# A helical minibinder against an HxlR-type helix-turn-helix protein

The binder covered a largely helical surface of an HTH hxlR-type domain-containing protein from Actinomycetes. Methionines, alanines, leucines and a tryptophan formed a nonpolar stretch there, bordered by charged side chains. The starting design, 73 residues long, laid two helices and their connecting loop across it.

Target: MAARGGCKAVVADKWSMRVVSDLGAGPRRFTDLKRGLEGISQRMLTVTLRSLERDGIVTRTVLQVMPPNVTYELTPMGTAMLEAATPLLRWSTDYLPRITEARADYDARPGD

Starting design: SDEEEEEVEEFIKAAEKISEKMLYEALERNGIKNPKEVAKVLATFKRIMRDYFKSFFKEFIEELKEAAKKKKK

Modelled complex:
């Protein structure tokens, strides 16, 4: 079995769904994506976008202006993927913090 | 712990099963019917979802533990 660049591919994986989710609002420039994804490095965003593009989830468009304007957007496959993921993403961002807080409160009760 | 890892894995398996049905419906809505493309999107989706939730739960639990320690102090 031949494995190439496995360590770098693993590091990129955690951002893929967040990038897809951000692109759900429409086409975005690289700098817009980077600003919306707090904590991502420029290098990591580049790797993540290239992976999504290679998989057919994202498409990249270069506008012929100065400076060149690069915009990313979901392909139809990417849109379908986001639609399928949205209920779980919404649950994880909207409700999971409340569940985790409730469990922490329960575990902190006297008698345990 | 082993119990936390098992719970995360069970959640991920359930999410994949539910999401697979939703993905097929979403692919149809978006005009994607080619079986090879469907299979590729499904594989990519499962991988990305698994990686997202593994990272999410790990980071979220760590942040909760840190917040609890600060409040205890």
């Amino acid at each position: 079995m031949a494995a190439r660049g496995g360590c770098k591919a693993v590091v990129a994986d955690k951002w893929s769904m967040r990038v897809v989710s951000d692109l759900g609002a429409g086409p975005r420039r690289f700098t817009d994506l980077k600003r919306g994804l707090e904590g991502i490095s420029q290098r990591m965003l580049t790797v993540t976008l290239r992976s999504l593009e290679r998989d057919g989830i994202v498409t990249r468009t270069v506008l012929q202006v100065m400076p060149p304007n690069v915009t990313y957007e979901l392909t139809p496959m990417g849109t379908a993927m986001l639609e399928a993921a949205t209920p779980l993403l919404r649950w994880s961002t909207d409700y999971l913090p409340r569940i985790t807080e409730a469990r922490a409160d329960y575990d902190a009760r006297p008698g345990d | 712990s082993d119990e936390e890892e098992e719970e995360v894995e069970e959640f991920i398996k359930a999410a994949e099963k539910i999401s697979e049905k939703m993905l097929y419906e979403a692919l149809e809505r978006n005009g994607i019917k080619n079986p090879k493309e469907v299979a590729k999107v499904l594989a990519t989706f499962k991988r990305i979802m698994r990686d997202y939730f593994k990272s999410f739960f790990k980071e979220f639990i760590e942040e909760l533990k840190e917040a609890a320690k600060k409040k205890k102090k």

Binding was never measured, and all structures and outcomes here are computational predictions. Each mutant was made from, and compared with, the working design, meaning the best one up to that point. All substitutions were in the binder.

## 1. F11->Y and F45->V

F11, in the first helix, lay against target W91, while F45, in the second, rested on target M17, M81, A84 and A85. Combining F11->Y with F45->V gave a mutant that ranked far worse. It could not be placed reliably on the target. An added hydroxyl and a much smaller side chain could each have disturbed nonpolar packing, but their effects were not separable here.

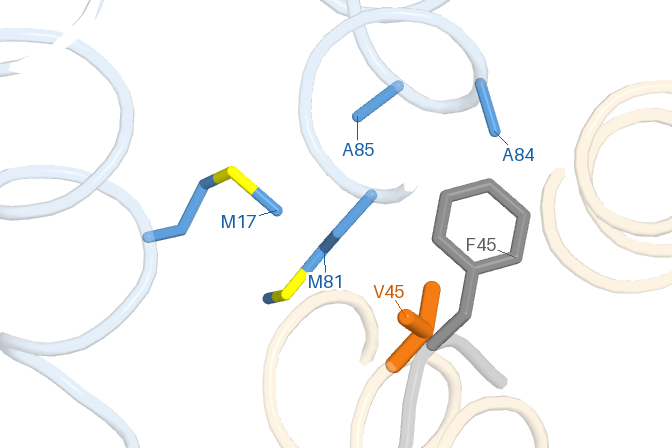
F45->V beside target M17, M81, A84 and A85, with the old side chain gray, the new one orange and target residues blue. Each close-up shows one of several predicted models, with close polar atoms joined by dashes; the discussion ignores those that don't recur across predictions.

## 2. R47->Y

The substitution R47->Y replaced a second-helix arginine that formed salt bridges with target D13 and D55. Predicted affinity was lower. Tyrosine touched and hydrogen-bonded to D13 but left D55 unpaired. Elsewhere, binder E37 reached target M77 and binder F45 lost target M17. The large, rigid ring may have fitted this acidic spot poorly.

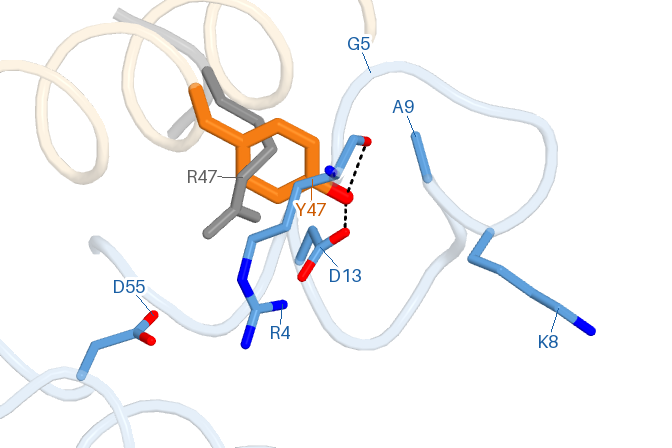
R47->Y with target D13 and D55.

## 3. L64->W

L64, late in the second helix, had no lasting contact with the target. With L64->W, the rank was essentially unchanged. Tryptophan reached target T100, while binder F57 lost target W91, so a gain at the periphery may have been offset elsewhere.

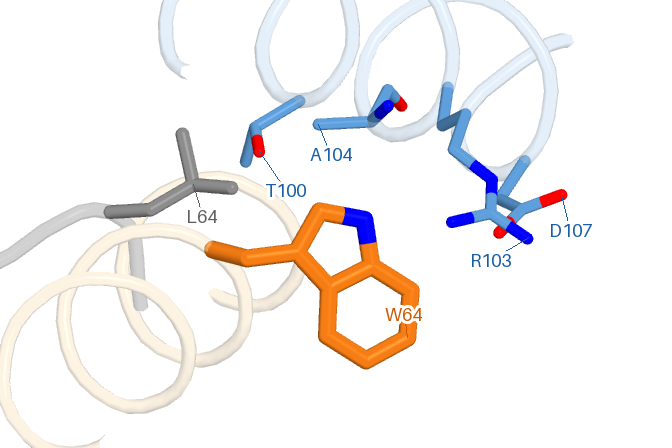
L64->W near target T100, R103, A104 and D107.

## 4. M49->I

M49 extended from the second helix to target M17, A85 and L88. The M49->I mutant performed comparably in silico. The shorter, branched side chain kept only M17, and binder F45 and F57 lost target M17 and W91, respectively. The contacts did not explain why these losses were tolerated.

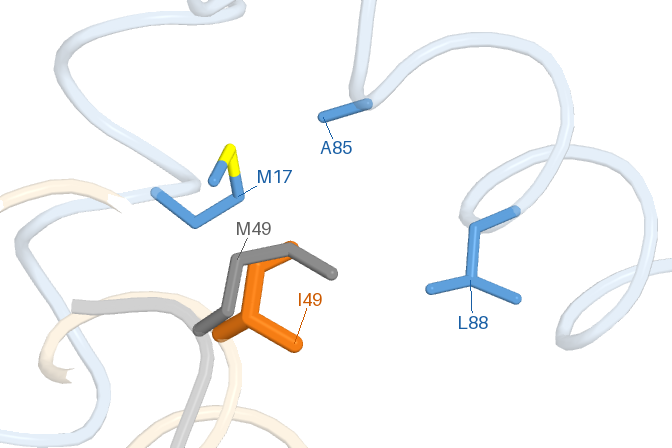
M49->I with target M17, A85 and L88.

## 5. N30->D and Y52->L

N30, in the first helix, touched target A80 and hydrogen-bonded to target E83. Y52, in the second, lay among target M17, R18, L89 and S92, with a hydrogen bond to S92. Together, N30->D and Y52->L were predicted to impair binding severely, and no dependable complex emerged. Aspartate would bring negative charge toward E83, and leucine lacks tyrosine's reach and hydroxyl. Either could have been responsible.

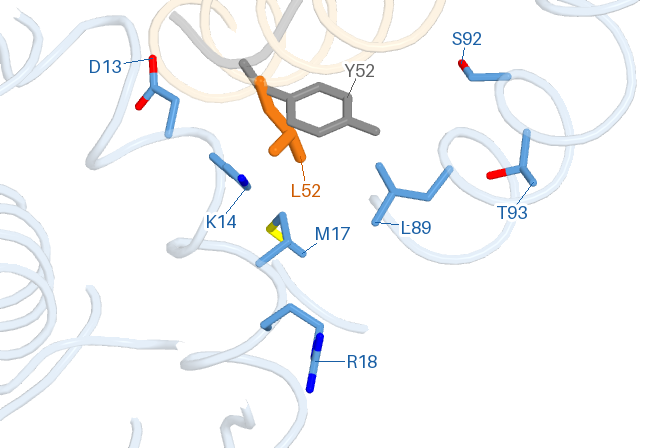
Y52->L among target M17, R18, L89 and S92.

## 6. K40->E

K40->E reversed the charge of a second-helix lysine that touched target D55. Predicted affinity stayed about level. The glutamate made no persistent target contact, suggesting that the lysine, which had formed no salt bridge, contributed little.

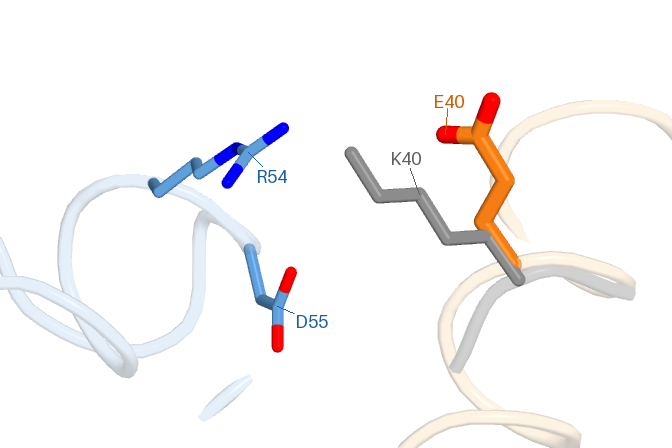
K40->E near target R54 and D55.

## 7. D51->A

D51, in the second helix, pressed against target D13, bringing like charges close together. D51->A was predicted to improve binding, and this mutant became the working design. Alanine still touched D13. Removing the carboxylate probably relieved repulsion while preserving the packing, and its methyl group also suits a helix.

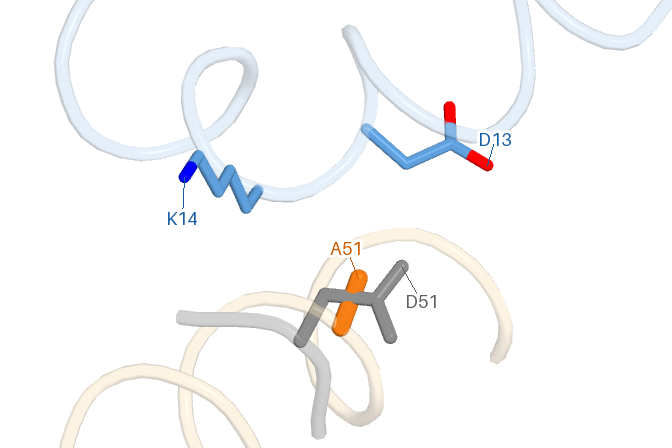
D51->A beside target D13 and K14.

## 8. S55->D

Binder S55 sat in the second helix against target K14. After S55->D, the modelled interaction was about as strong as before. Aspartate kept the contact and added a salt bridge to K14. Such pairs often yield little net gain, because both charges give up favorable interactions with water.

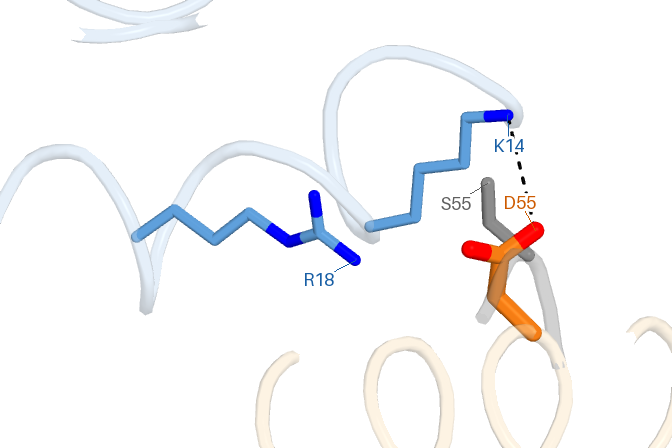
S55->D near target K14 and R18.

## 9. R47->Y

R47->Y was next tested alongside A51, in a design where the arginine touched target D13 and bridged to both D13 and target D55. The mutant underperformed in silico. Tyrosine lay against target V10 and D13 without a hydrogen bond, and binder T44 lost target D55 and I57. The bulky ring again seemed to unsettle neighboring packing.

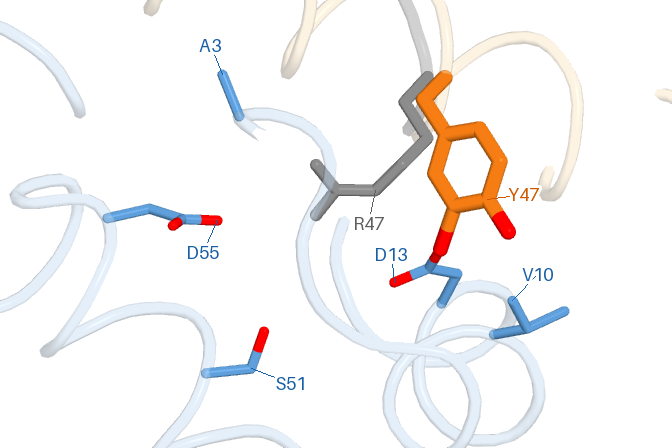
R47->Y with target V10, D13 and D55.

## 10. I48->L and F60->V

In the second helix, I48 contacted target S16 and M17, and F60 contacted target L96. With I48->L and F60->V, the modelled interaction got stronger, and both were carried into the working design.

L48 kept its partners and added target D13, while V60 still reached L96. Binder L23 and V41 gained target M81, although binder T44, F45 and R47 lost packing against target I57, M17 and D13, respectively. The binder may have settled into a better fit, but neither substitution could be credited alone.

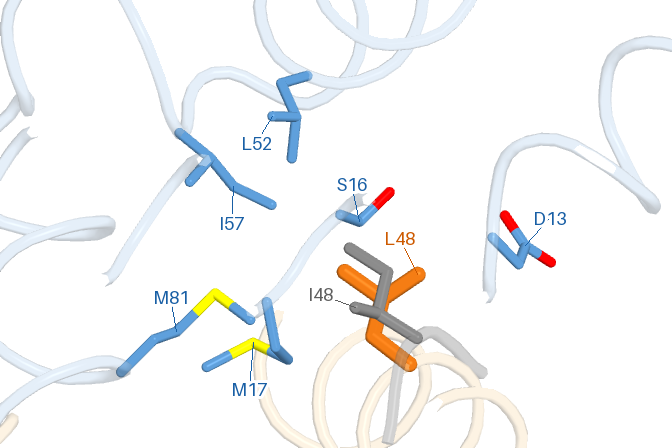
I48->L with target D13, S16, M17 and M81.

## 11. A67->Q

A67, toward the end of the second helix, did not consistently touch the target. A67->Q left the rank much the same. Glutamine hydrogen-bonded to target T100, and binder L64 gained target L96. A hydrogen bond at this edge probably did little more than replace one with water.

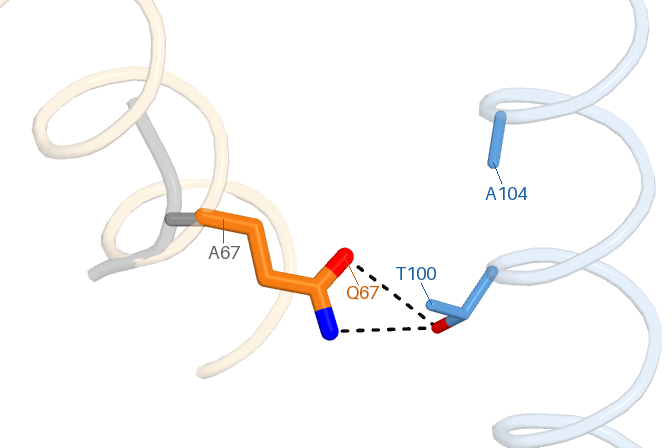
A67->Q near target T100 and A104.

## 12. F11->Y

On its own, F11->Y added a hydroxyl to the first-helix ring that rested on target W91. Predicted affinity fell. Tyrosine no longer held that contact, perhaps because its polar tip favored another orientation. This substitution may therefore have contributed to the first mutant's decline.

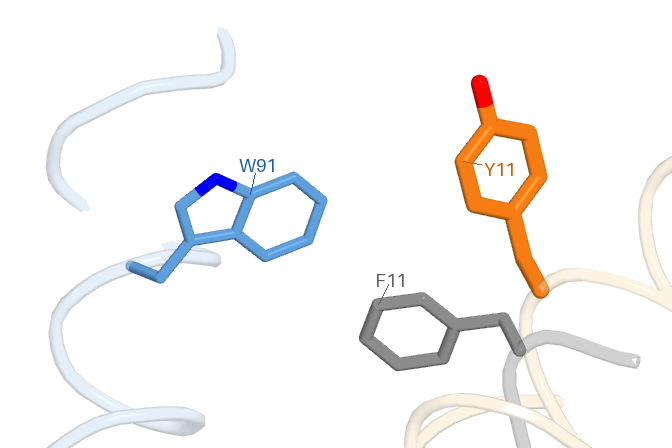
F11->Y beside target W91.

## 13. K54->E and A67->Q

Neither K54 nor A67, both in the second helix, had a regular partner on the target. The mutant carrying K54->E and A67->Q ranked about level with the working design. E54 stayed clear of the target and Q67 only grazed target T100, consistent with both positions being peripheral.

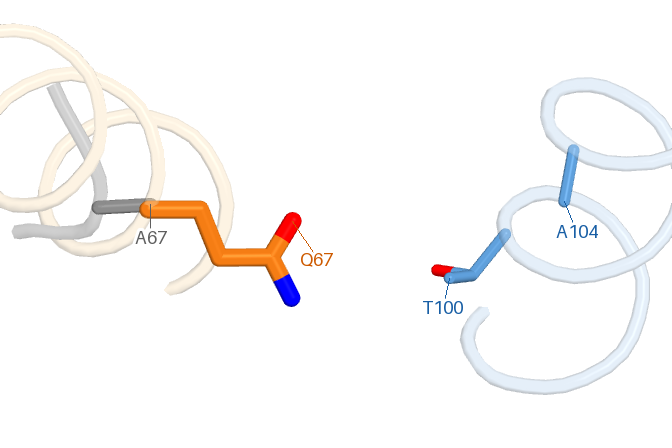
A67->Q, from the double mutant, with target T100 and A104.

## 14. S55->D

S55->D was repeated in the design containing L48 and V60, where the serine still touched target K14. No clear change in binding was predicted. The salt bridge to K14 formed again, apparently repaying little more than the cost of displacing water.

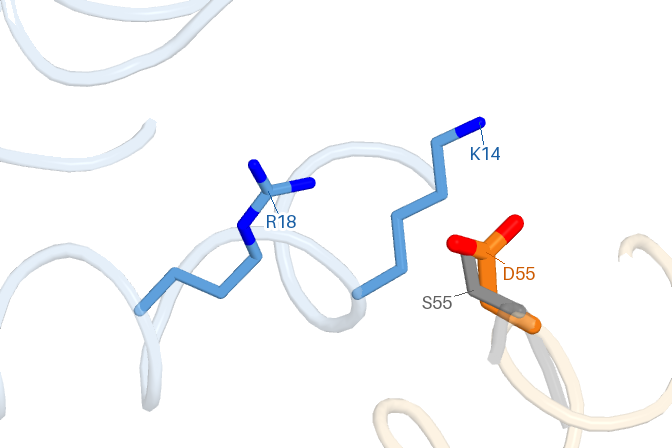
S55->D with target K14 and R18.

## 15. A26->V and F53->D

A26, in the first helix, faced target A80, and F53, in the second, lay on target L88 and W91. With A26->V and F53->D, the mutant underperformed badly in silico. Its position on the target was uncertain. Valine may have crowded a close approach, or aspartate may have been costly against nonpolar residues; the pair could not distinguish these explanations.

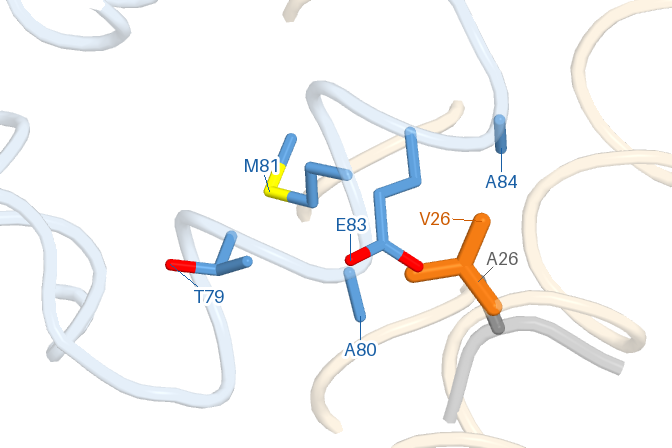
A26->V, laid onto the earlier design's pose, near target A80, E83 and A84.

## 16. S55->D and L64->Q

Binder S55 touched target K14, and L64 by now reached target T100 and R103. Pairing S55->D with L64->Q had little effect on predicted affinity. The aspartate bridged to K14, while glutamine kept T100 but lost R103. Since S55->D alone had been neutral, position 64 seemed to tolerate a polar side chain.

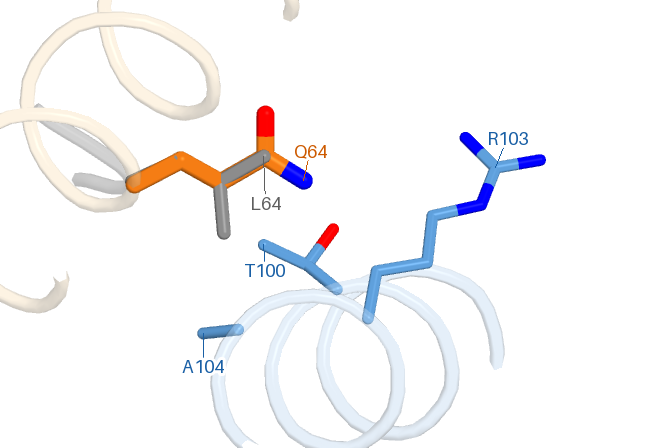
L64->Q near target T100, R103 and A104.

## 17. R47->H

R47->H put a smaller, usually uncharged ring in place of the arginine bridging target D13 and D55. The mutant ranked about the same. Histidine touched and hydrogen-bonded to D13, with neither salt bridge retained. Those bridges thus appeared dispensable, and tyrosine's penalty more likely arose from size or shape than from lost charge.

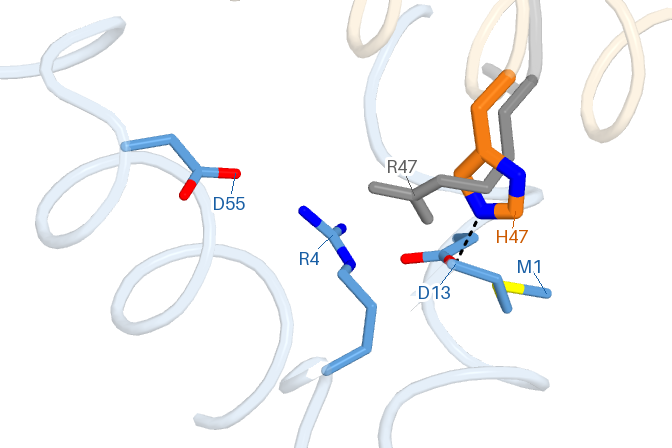
R47->H with target D13 and D55.

## 18. Y52->F and F56->E

Y52 contacted target M17, R18, L89 and S92, hydrogen-bonding to the last. F56, a helical turn away, covered target S92 and L96. Under Y52->F and F56->E, the modelled interaction got weaker. F52 lost M17 and the hydrogen bond, and E56 kept only L96. The missing hydroxyl, the new charge beside a leucine, or both could have accounted for this.

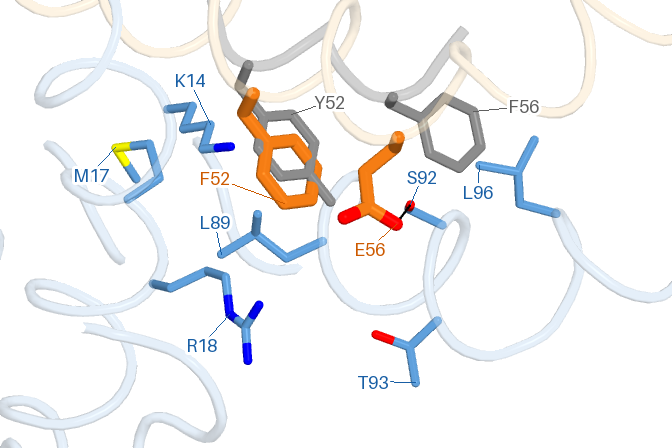
Y52->F and F56->E among target M17, R18, L89, S92 and L96.

## 19. F11->S and A26->E

In the first helix, F11 met target W91 and A26 met target A80. Predicted affinity was far lower with F11->S and A26->E. Serine lost W91. Glutamate touched target A80, E83 and A84, placing its charge close to that of E83. Binder R29 lost its salt bridge to E83, and binder N30 lost both its hydrogen bond to E83 and its contact with target T79, although binder R47 regained packing on target D13. Repulsion and lost aromatic packing plausibly both contributed, in unknown proportions.

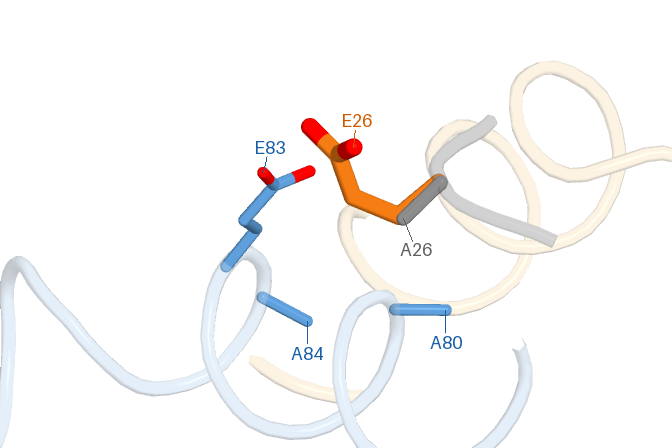
A26->E beside target A80, E83 and A84.

## The final design

The best design overall was mutant 10, carrying D51->A, I48->L and F60->V. It ranked far better than the starting design, and its interface was predicted with confidence.

Final sequence: SDEEEEEVEEFIKAAEKISEKMLYEALERNGIKNPKEVAKVLATFKRLMRAYFKSFFKEVIEELKEAAKKKKK

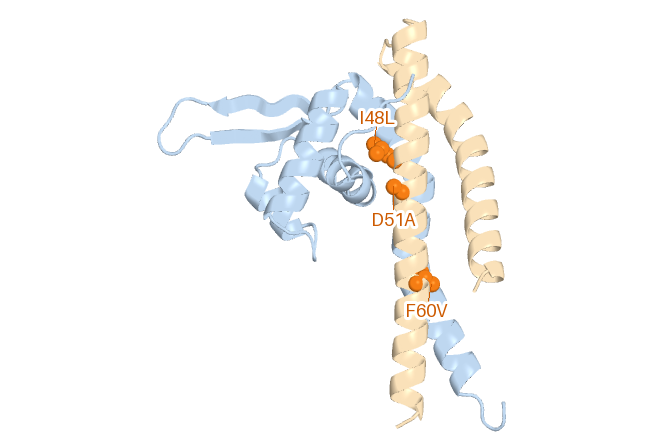
The final complex, with the target pale blue, the binder pale orange and side chains that differ from the start as orange spheres.

## What this target favors in a binder

The predictions favored nonpolar coverage of the central surface. Binder M22, L23, A26, L27, V41, F45 and M49 together covered the target's M77 to L88 stretch, while F11, F53 and F57 met target W91. Phenylalanine was preferred to tyrosine at position 11. Keeping F45, F53, F56, a small residue at 26 and the Y52 hydrogen bond to target S92 also appeared prudent, although those positions were changed only in double mutants. L48 and V60 were favored as a pair.

Near the target's acidic residues, the models favored avoiding negative charge. The clearest case was alanine in place of aspartate at binder position 51, opposite target D13. Acids at 26 and 30 were suspect too, near the target E83 that binder R29 and N30 engaged. Position 47 accepted arginine or histidine, whereas tyrosine ranked worse. Binder positions 40, 54, 55, 64 and 67 tolerated the substitutions tried, and extra salt bridges or hydrogen bonds at the edge brought no clear predicted gain.